The target is a DUF2267 domain-containing protein from Legionella, and the sequence used here may be just one domain of it.

Target sequence: MRVTSIESSVNLTYQWLHELKDFGDFKDESQCYSVLRVIFHALRDKLPTEISSHLASQLPLVLKGVYYDGWVPSKPMTEARAFEEFLSPMAHELRNINVNGRDAVVSAIQFIIQKLEPGLTEKILHALPAHIREHVETKE

The binding site is largely helical. It offers nonpolar side chains such as Ile6, Val10, Leu61 and Val62, the rings of Tyr14, Tyr33 and Tyr68, and polar groups such as Ser30 and Arg37, beside a loop running from Asp69 to Ser74. The binder is a 68-residue minibinder with two helices.

Starting sequence: MSEEAEKIIIKRAFLTIKQLKLIEEHEKVYKKSGGKDSPELRKIEKKMEKLRRKFRRAEQELRRAMAQ

Predicted structure:
């Protein structure tokens, strides 16, 4: 049993939460965890399967588990044509964690992308609808 | 972080290892069938569904533990 590799993933996950809190000016690490979960699920469900799997492969084990939590294989990829449509399935969950506004979602996506290899980052941005990509690139 | 939250995260990590193995099996069978539904594929998907229920319960526990 490799408990030390799991412990390393736990430590890395807390580091991500600490960094995200400052990056996006979130309330605390609990809120950051919930925001990451919402955004990971949106990315997982909107990206082509190959790109989605590649993103997951670069996550720490703990966050990889968050990414795949609730995932159902064989679901059709959903096309989102407007930023609001991308956010609509998440609106209820975001409200429950006291996160409002487009800026918080964009910040979380920007944070996630900066953690990934540049080649993967470009693939993710290209696979996102243009209106979503514009918001993520512009906020920097 | 509380000791309770850490224990739940470790439990979830073990569930994740099982989930990754099921995802790999699913991909192999899916490619072998040419993307077509099959009894073998549905059997793996049933196992994945049971694991999703365990994840949901563990996630609820973790969120409560992190809020304290």
């Amino acid at each position: 049993m490799r408990v030390t590799s799991i412990e390393s993933s736990v430590n890395l996950t807390y580091q991500w939460l600490h960094e995200l809190k400052d990056f996006g000016d979130f309330k605390d690490e609990s809120q950051c965890y919930s925001v990451l979960r919402v955004i990971f699920h949106a990315l997982r469900d909107k990206l082509p399967t190959e790109i989605s799997s590649h993103l997951a492969s670069q996550l720490p084990l703990v966050l990889k588990g968050v990414y795949y939590d609730g995932w159902v294989p064989s679901k059709p990829m959903t096309e989102a044509r407007a930023f609001e449509e991308f956010l609509s399935p998440m609106a209820h969950e975001l409200r429950n964690i006291n996160v409002n506004g487009r800026d918080a979602v964009v910040s979380a996506i920007q944070f996630i992308i900066q953690k990934l290899e540049p080649g993967l980052t470009e693939k993710i941005l290209h696979a996102l609808p243009a209106h979503i990509r514009e918001h993520v690139e512009t906020k920097e | 972080m509380s000791e309770e939250a850490e224990k739940i995260i470790i439990k979830r990590a073990f569930l994740t290892i099982k989930q990754l193995k099921l995802i790999e099996e699913h991909e192999k069978v899916y490619k072998k069938s040419g993307g077509k539904d099959s009894p073998e594929l549905r059997k793996i998907e049933k196992k994945m569904e049971k694991l999703r229920r365990k994840f949901r319960r563990a996630e609820q526990e973790l969120r409560r533990a992190m809020a304290q």

None of these binders has been made or tested, so every structure and binding effect is a prediction.

## Mutant 1: position 1

Binder Met1, at the start of the chain, rests against target Tyr14. Does changing methionine 1 to tyrosine tend to improve or spoil predicted binding?

It tends to spoil it, and the starting design stays. The mutant cannot be placed reliably on the target, so there are no contacts to explain the loss. A rigid ring may fit less easily here than flexible methionine.

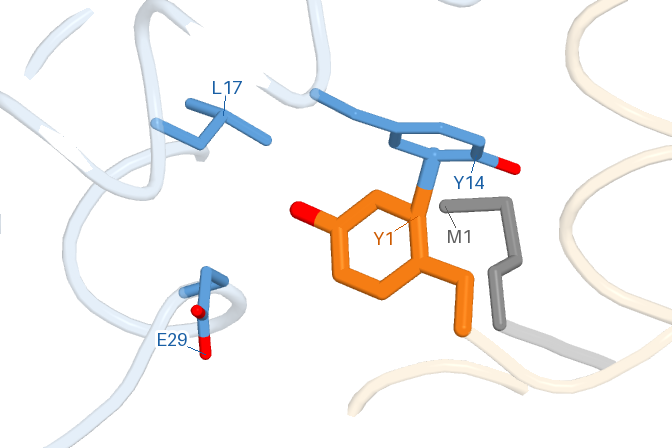
Methionine 1 to tyrosine, with the old side chain in gray, the new one in orange, and target Tyr14, Leu17 and Glu29 in blue. Only one of the repeated predictions is pictured each time, with dashes for its possible hydrogen bonds; the description keeps to bonds found in a majority of the models.

## Mutant 2: positions 14 and 55

Binder Phe14 touches target Ile6, and binder Phe55 lies against target Asp69. In the model, does changing phenylalanine 14 to glutamate and phenylalanine 55 to glutamine tighten or loosen the complex?

It loosens the complex, and both substitutions are dropped. No dependable arrangement emerges. Trading two rings for polar groups probably sacrifices packing, although neither substitution can be blamed alone.

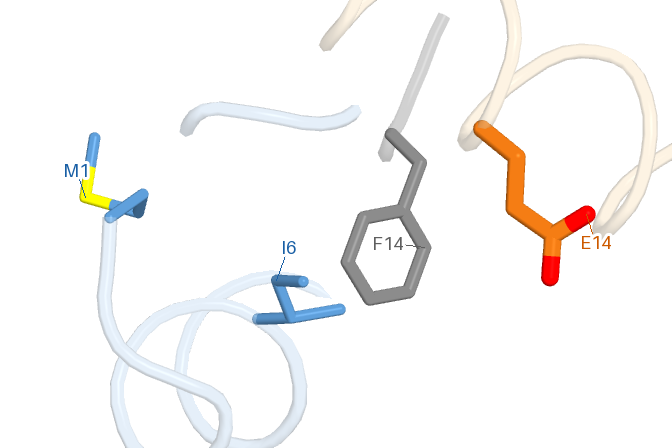
Phenylalanine 14 to glutamate, with target Met1 and Ile6.

## Mutant 3: position 33

Consider serine 33 to glycine, at a position in the binder's first helix with no lasting target contact. Does it raise, lower or preserve predicted binding?

It roughly preserves it, and serine stays. Glycine makes no lasting contact either, which suggests that this position matters little to the interface.

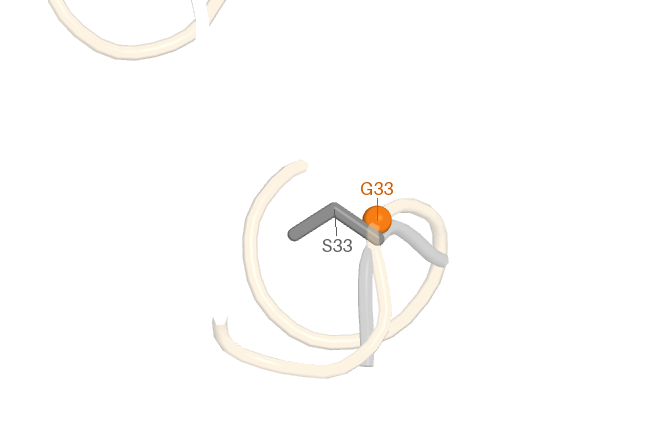
Serine 33 to glycine, with no target residue near enough to draw.

## Mutant 4: position 20

Binder Leu20 sits against target Lys64 and Tyr68. Relative to the best design so far, would leucine 20 to aspartate be expected to raise or lower binding?

Lower it, most likely, so leucine stays. The model is unsure where this mutant sits. Leucine can cover both a tyrosine ring and the hydrocarbon stem of a lysine, and a short carboxylate probably does neither, despite the positive charge nearby.

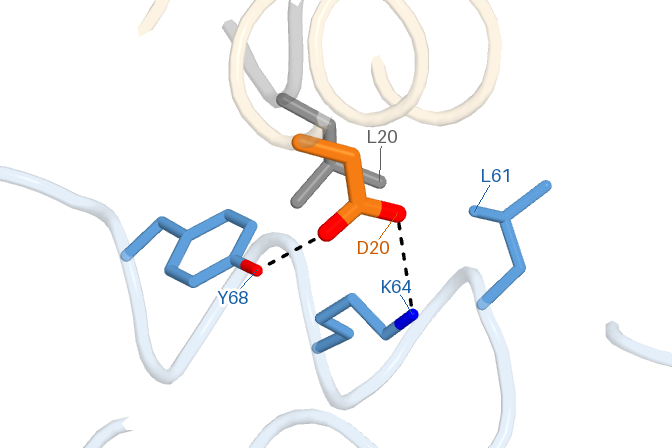
Leucine 20 to aspartate, with target Leu61, Lys64 and Tyr68.

## Mutant 5: position 23

One helical turn along, binder Ile23 meets target Tyr68 and Trp71. Would you expect isoleucine 23 to tyrosine to destabilise the complex?

Yes, the complex is predicted to be less stable, and the substitution is dropped. The bound geometry is uncertain, but the space beside these two target rings may be too small for a third.

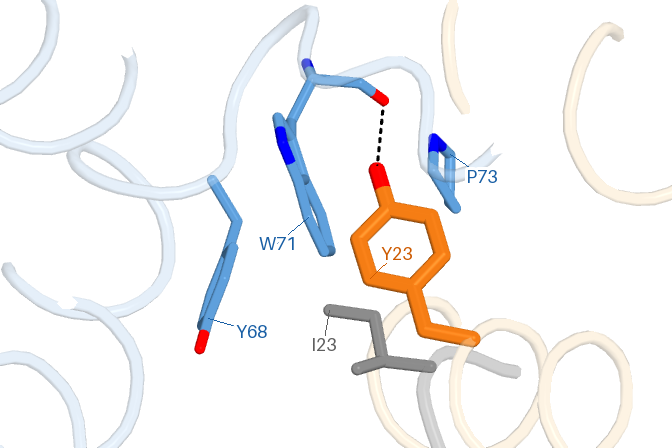
Isoleucine 23 to tyrosine, with target Tyr68, Trp71 and Pro73.

## Mutant 6: position 9

Early in the first helix, binder Ile9 contacts target Val10, Tyr14 and Val62. Is isoleucine 9 to leucine harmful or helpful to the modelled complex?

It is helpful, and this mutant becomes the best design so far. Leu9 keeps Val10 and Tyr14 but lets go of Val62, so the contacts alone do not explain the gain. Leucine favors a helix more than isoleucine does, which may contribute.

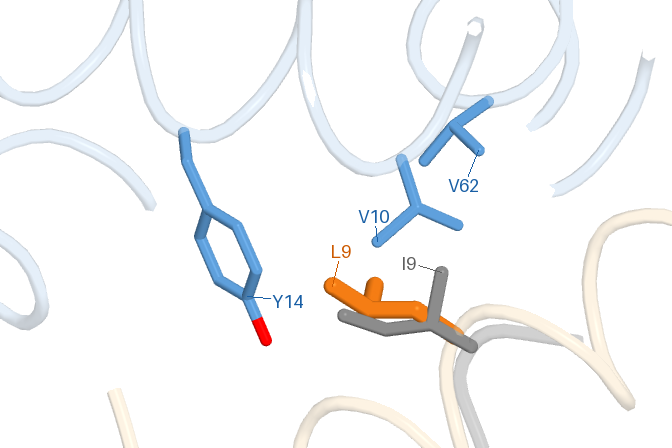
Isoleucine 9 to leucine, with target Val10, Tyr14 and Val62.

## Mutant 7: positions 6 and 66

Binder Glu6 leans on target Tyr14 and makes a backbone hydrogen bond to it, while binder Met66 touches target Ser30 and Tyr33. Do glutamate 6 to methionine and methionine 66 to histidine together tend to improve or spoil predicted binding?

They tend to spoil it, and neither is kept. Met6 exchanges Tyr14 for target Val10, and His66 retains only Ser30. Losing both tyrosine contacts may outweigh a salt bridge gained between binder Arg63 and target Glu93, but the two effects cannot be separated.

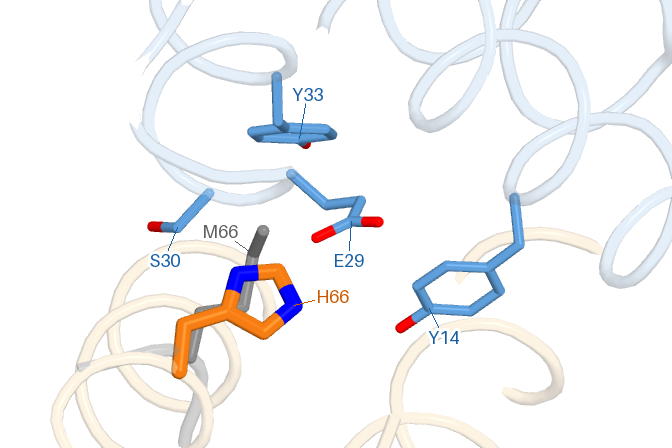
Methionine 66 to histidine, with target Tyr14, Glu29, Ser30 and Tyr33.

## Mutant 8: position 52

Binder Arg52, in the second helix, touches target Gly70 and hydrogen-bonds to the backbone of target Trp71. In the model, does arginine 52 to histidine tighten or loosen the complex?

Neither: the modelled complex is about as stable, and arginine stays. His52 touches Gly70 and hydrogen-bonds to the backbone of both loop residues, while binder Met48 loses Trp71. The gain and loss may cancel.

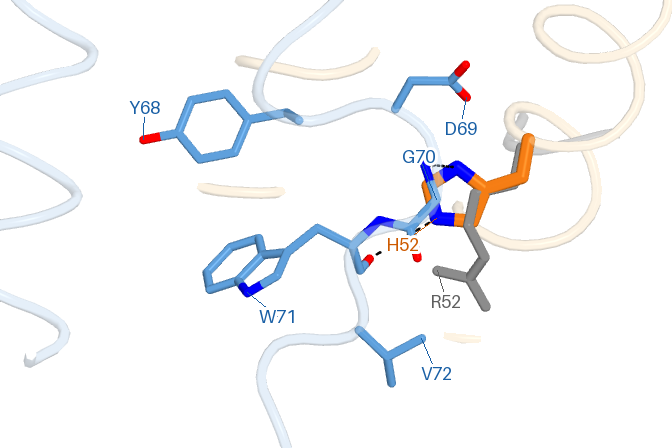
Arginine 52 to histidine, with target residues Tyr68 through Val72.

## Mutant 9: position 17

Consider isoleucine 17 to arginine, where the binder's first helix rests on target Leu61. Does it raise, lower or preserve computed binding?

It preserves it, more or less, and is not adopted. Arg17 keeps Leu61 and reaches target Met1, while binder Ala13 and Thr16 pick up target Leu61 and Lys64, respectively. Arginine's long stem probably stands in for isoleucine.

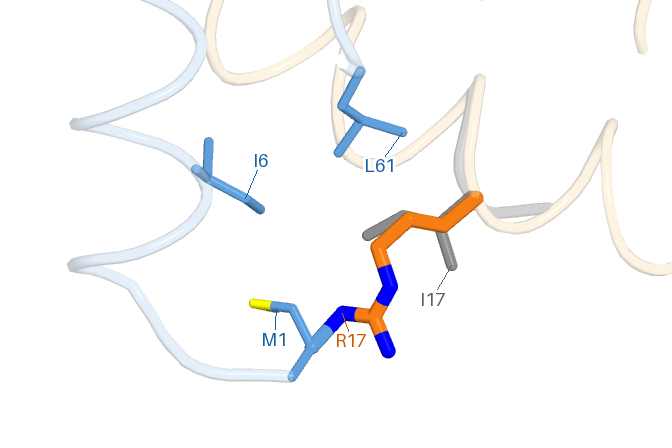
Isoleucine 17 to arginine, with target Met1, Ile6 and Leu61.

## Mutant 10: position 9

Binder Leu9 lies on target Val10 and Tyr14. Relative to the best design so far, would leucine 9 to asparagine be expected to raise or lower binding?

Lower it, and by a wide margin, so leucine stays. The prediction settles on no trustworthy complex. Asparagine is close to leucine in shape but polar, which suggests that this patch needs a hydrophobic partner.

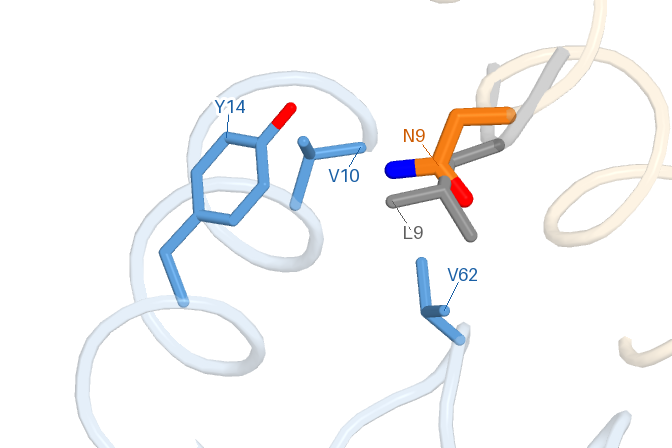
Leucine 9 to asparagine, with the mutant laid onto the earlier design's pose beside target Val10, Tyr14 and Val62.

## Mutant 11: position 66

Near the end of the second helix, binder Met66 contacts target Ser30 and Tyr33. Would you expect methionine 66 to leucine to destabilise the complex?

No, the complex is predicted to be more stable, and Leu66 is carried forward with Leu9. It keeps both contacts and adds target Leu17 and Glu29, so its branched shape may fit better.

Contacts also shift elsewhere. Binder Met1 gains target Val10, binder Tyr30 gains target Ser74, and binder Arg63 makes a backbone hydrogen bond to target Ser30. Binder Glu6 and Leu9 stop packing against target Tyr14, and binder Arg12 loses a salt bridge to target Asp69.

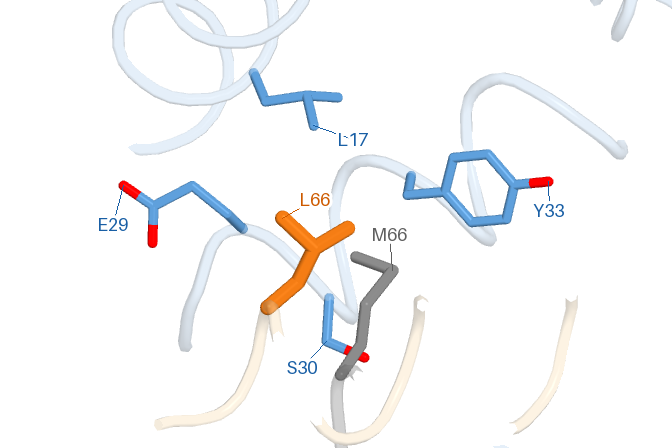
Methionine 66 to leucine, with target Leu17, Glu29, Ser30 and Tyr33.

## Mutant 12: positions 13 and 23

Binder Ala13 only grazes target Ile6, Leu61 and Val62, while binder Ile23 meets target Tyr68 and Trp71. Are alanine 13 to leucine and isoleucine 23 to methionine together harmful or helpful to the modelled complex?

They are very harmful, and both are dropped. Leu13 presses on alanine's neighbours plus target Ser9, and Met23 keeps both rings. However, binder Ile17 loses target Leu61, and binder Tyr30 loses target Ser74. Bulk at position 13 may wedge the helix away, though no mutant isolates that substitution.

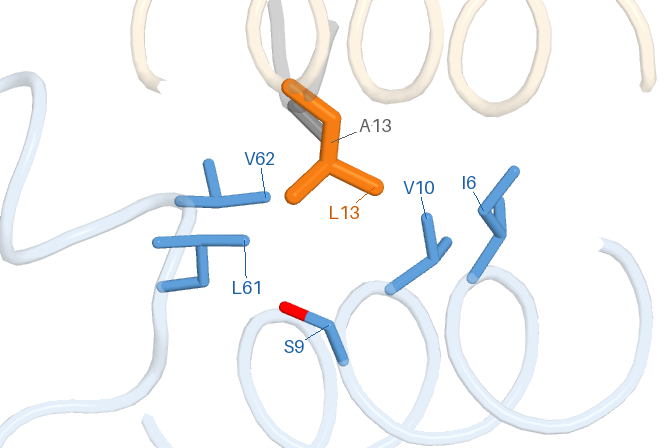
Alanine 13 to leucine, with target Ile6, Ser9, Val10, Leu61 and Val62.

## Mutant 13: position 16

Binder Thr16, midway along the first helix, sits against target Leu61 and Gly65. Does threonine 16 to phenylalanine tend to improve or spoil predicted binding?

It spoils it badly, and threonine stays. No reliable docking is found. Glycine lets a neighbouring helix approach closely, so there is probably no room for a phenyl ring.

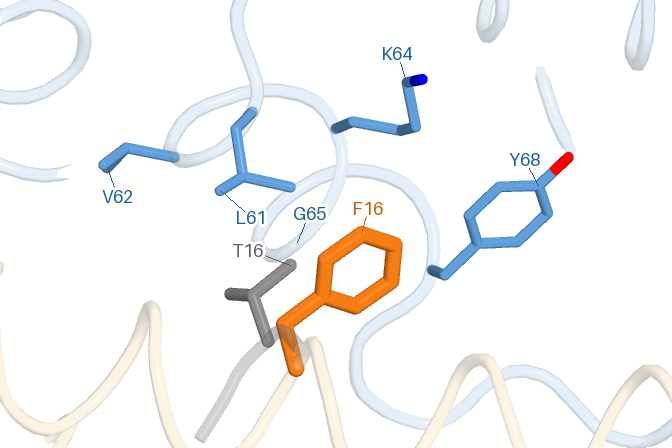
Threonine 16 to phenylalanine, with target Leu61, Val62, Lys64, Gly65 and Tyr68.

## Mutant 14: position 66

Binder Leu66 touches target Leu17, Glu29, Ser30 and Tyr33. In the model, does leucine 66 to aspartate tighten or loosen the complex?

It loosens the complex greatly, and leucine stays. Asp66 contacts only Ser30, to which it hydrogen-bonds. Binder Glu6 engages target Val10 and Tyr14, but binder Met1, Tyr30 and Arg63 lose the contacts that arrived with Leu66. The hydrogen bond probably cannot repay the lost packing, and target Glu29 may repel the new charge.

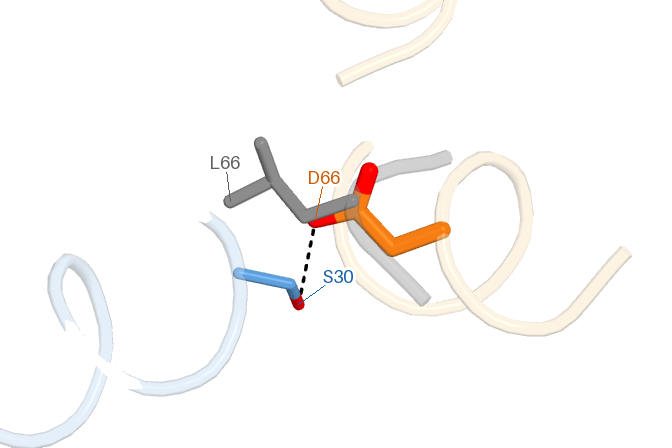
Leucine 66 to aspartate, with the old binder laid onto the new pose beside target Ser30.

## Mutant 15: position 63

Binder Arg63 touches target Tyr33, makes a backbone hydrogen bond to Ser30 and forms a salt bridge with Glu93, while lying near the target's positive Arg37. Relative to the best design so far, would arginine 63 to leucine be expected to raise or lower binding?

Raise it, most likely, and Leu63 is carried forward. It keeps the backbone bond and lies against both Ser30 and Tyr33, although binder Leu66 loses target Leu17 and Tyr33. Relief from charge repulsion, together with nonpolar packing, seems to be worth more than the salt bridge.

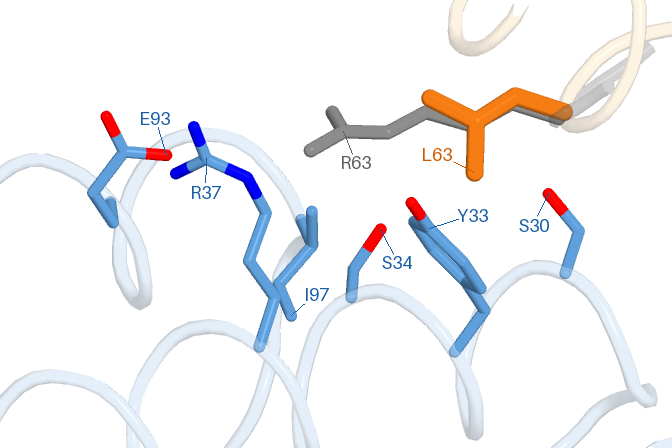
Arginine 63 to leucine, with target residues including Ser30, Tyr33, Arg37 and Glu93.

## Mutant 16: position 20

Binder Leu20 still covers target Lys64 and Tyr68. Would you expect leucine 20 to glycine to destabilise the complex?

Yes, predicted stability falls sharply, and leucine stays. Gly20 merely brushes Tyr68. Binder Thr16 gains Lys64 and binder Arg56 forms a salt bridge with target Asp69, without making up the loss. As with aspartate, missing hydrophobic bulk is the likely cause, and glycine may also weaken the helix.

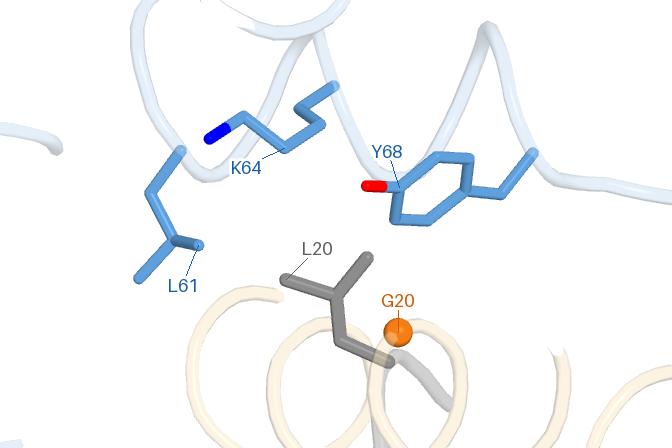
Leucine 20 to glycine, with target Leu61, Lys64 and Tyr68.

## Mutant 17: positions 12 and 30

Binder Arg12 hydrogen-bonds to target Tyr33, and binder Tyr30 rests on target Ser74. Are arginine 12 to leucine and tyrosine 30 to leucine together harmful or helpful to the modelled complex?

They are helpful, and both are kept. Leu12 trades the hydrogen bond for contact with target Val62, and Leu30 stays on Ser74. Binder Leu9 also reaches Val62, and binder Gln68 makes a backbone hydrogen bond to target Asp28. Better burial of Val62 is a plausible cause, but neither substitution can be credited alone.

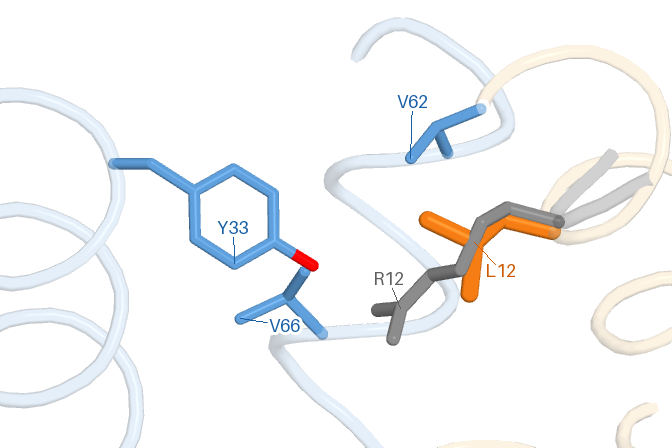
Arginine 12 to leucine, with target Tyr33, Val62 and Val66.

## What the predictions favor

Mutant 17 is the best design overall, with far better predicted binding than the start and a confidently modelled interface. It differs from the start by leucines at positions 9, 12, 30, 63 and 66.

Final sequence: MSEEAEKILIKLAFLTIKQLKLIEEHEKVLKKSGGKDSPELRKIEKKMEKLRRKFRRAEQELLRALAQ

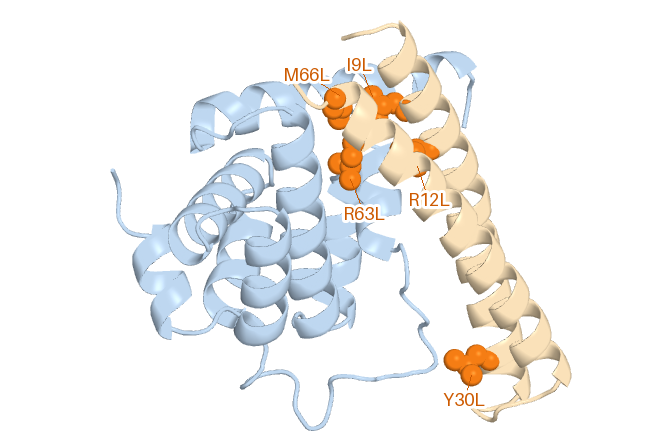
The whole final complex, with the target in pale blue, the binder in pale orange and the side chains that differ from the start as orange spheres.

On the binder's first helix, the predictions favor medium-sized hydrophobic side chains: Leu9 against target Val10 and Val62, Leu20 against Lys64 and Tyr68, and Ile23 against Tyr68 and Trp71. Binder Leu12 and Leu30 are favored as a pair. Position 16, opposite target Gly65, appears to need a small residue, and position 13 may too.

On the second helix, they favor leucines at 63 and 66 around target Ser30. Binder Glu59 bonds to target Tyr33 and Arg37 in both the starting and final designs, although no mutant tests it. Binder positions 17, 33 and 52 each tolerate the one alternative tried.

The predictions argue against a small polar or acidic residue at binder positions 9, 20 and 66, glycine at 20, large rings at 1, 16 and 23, and making both Phe14 and Phe55 polar. Positive charge at position 63, near target Arg37, also seems best avoided.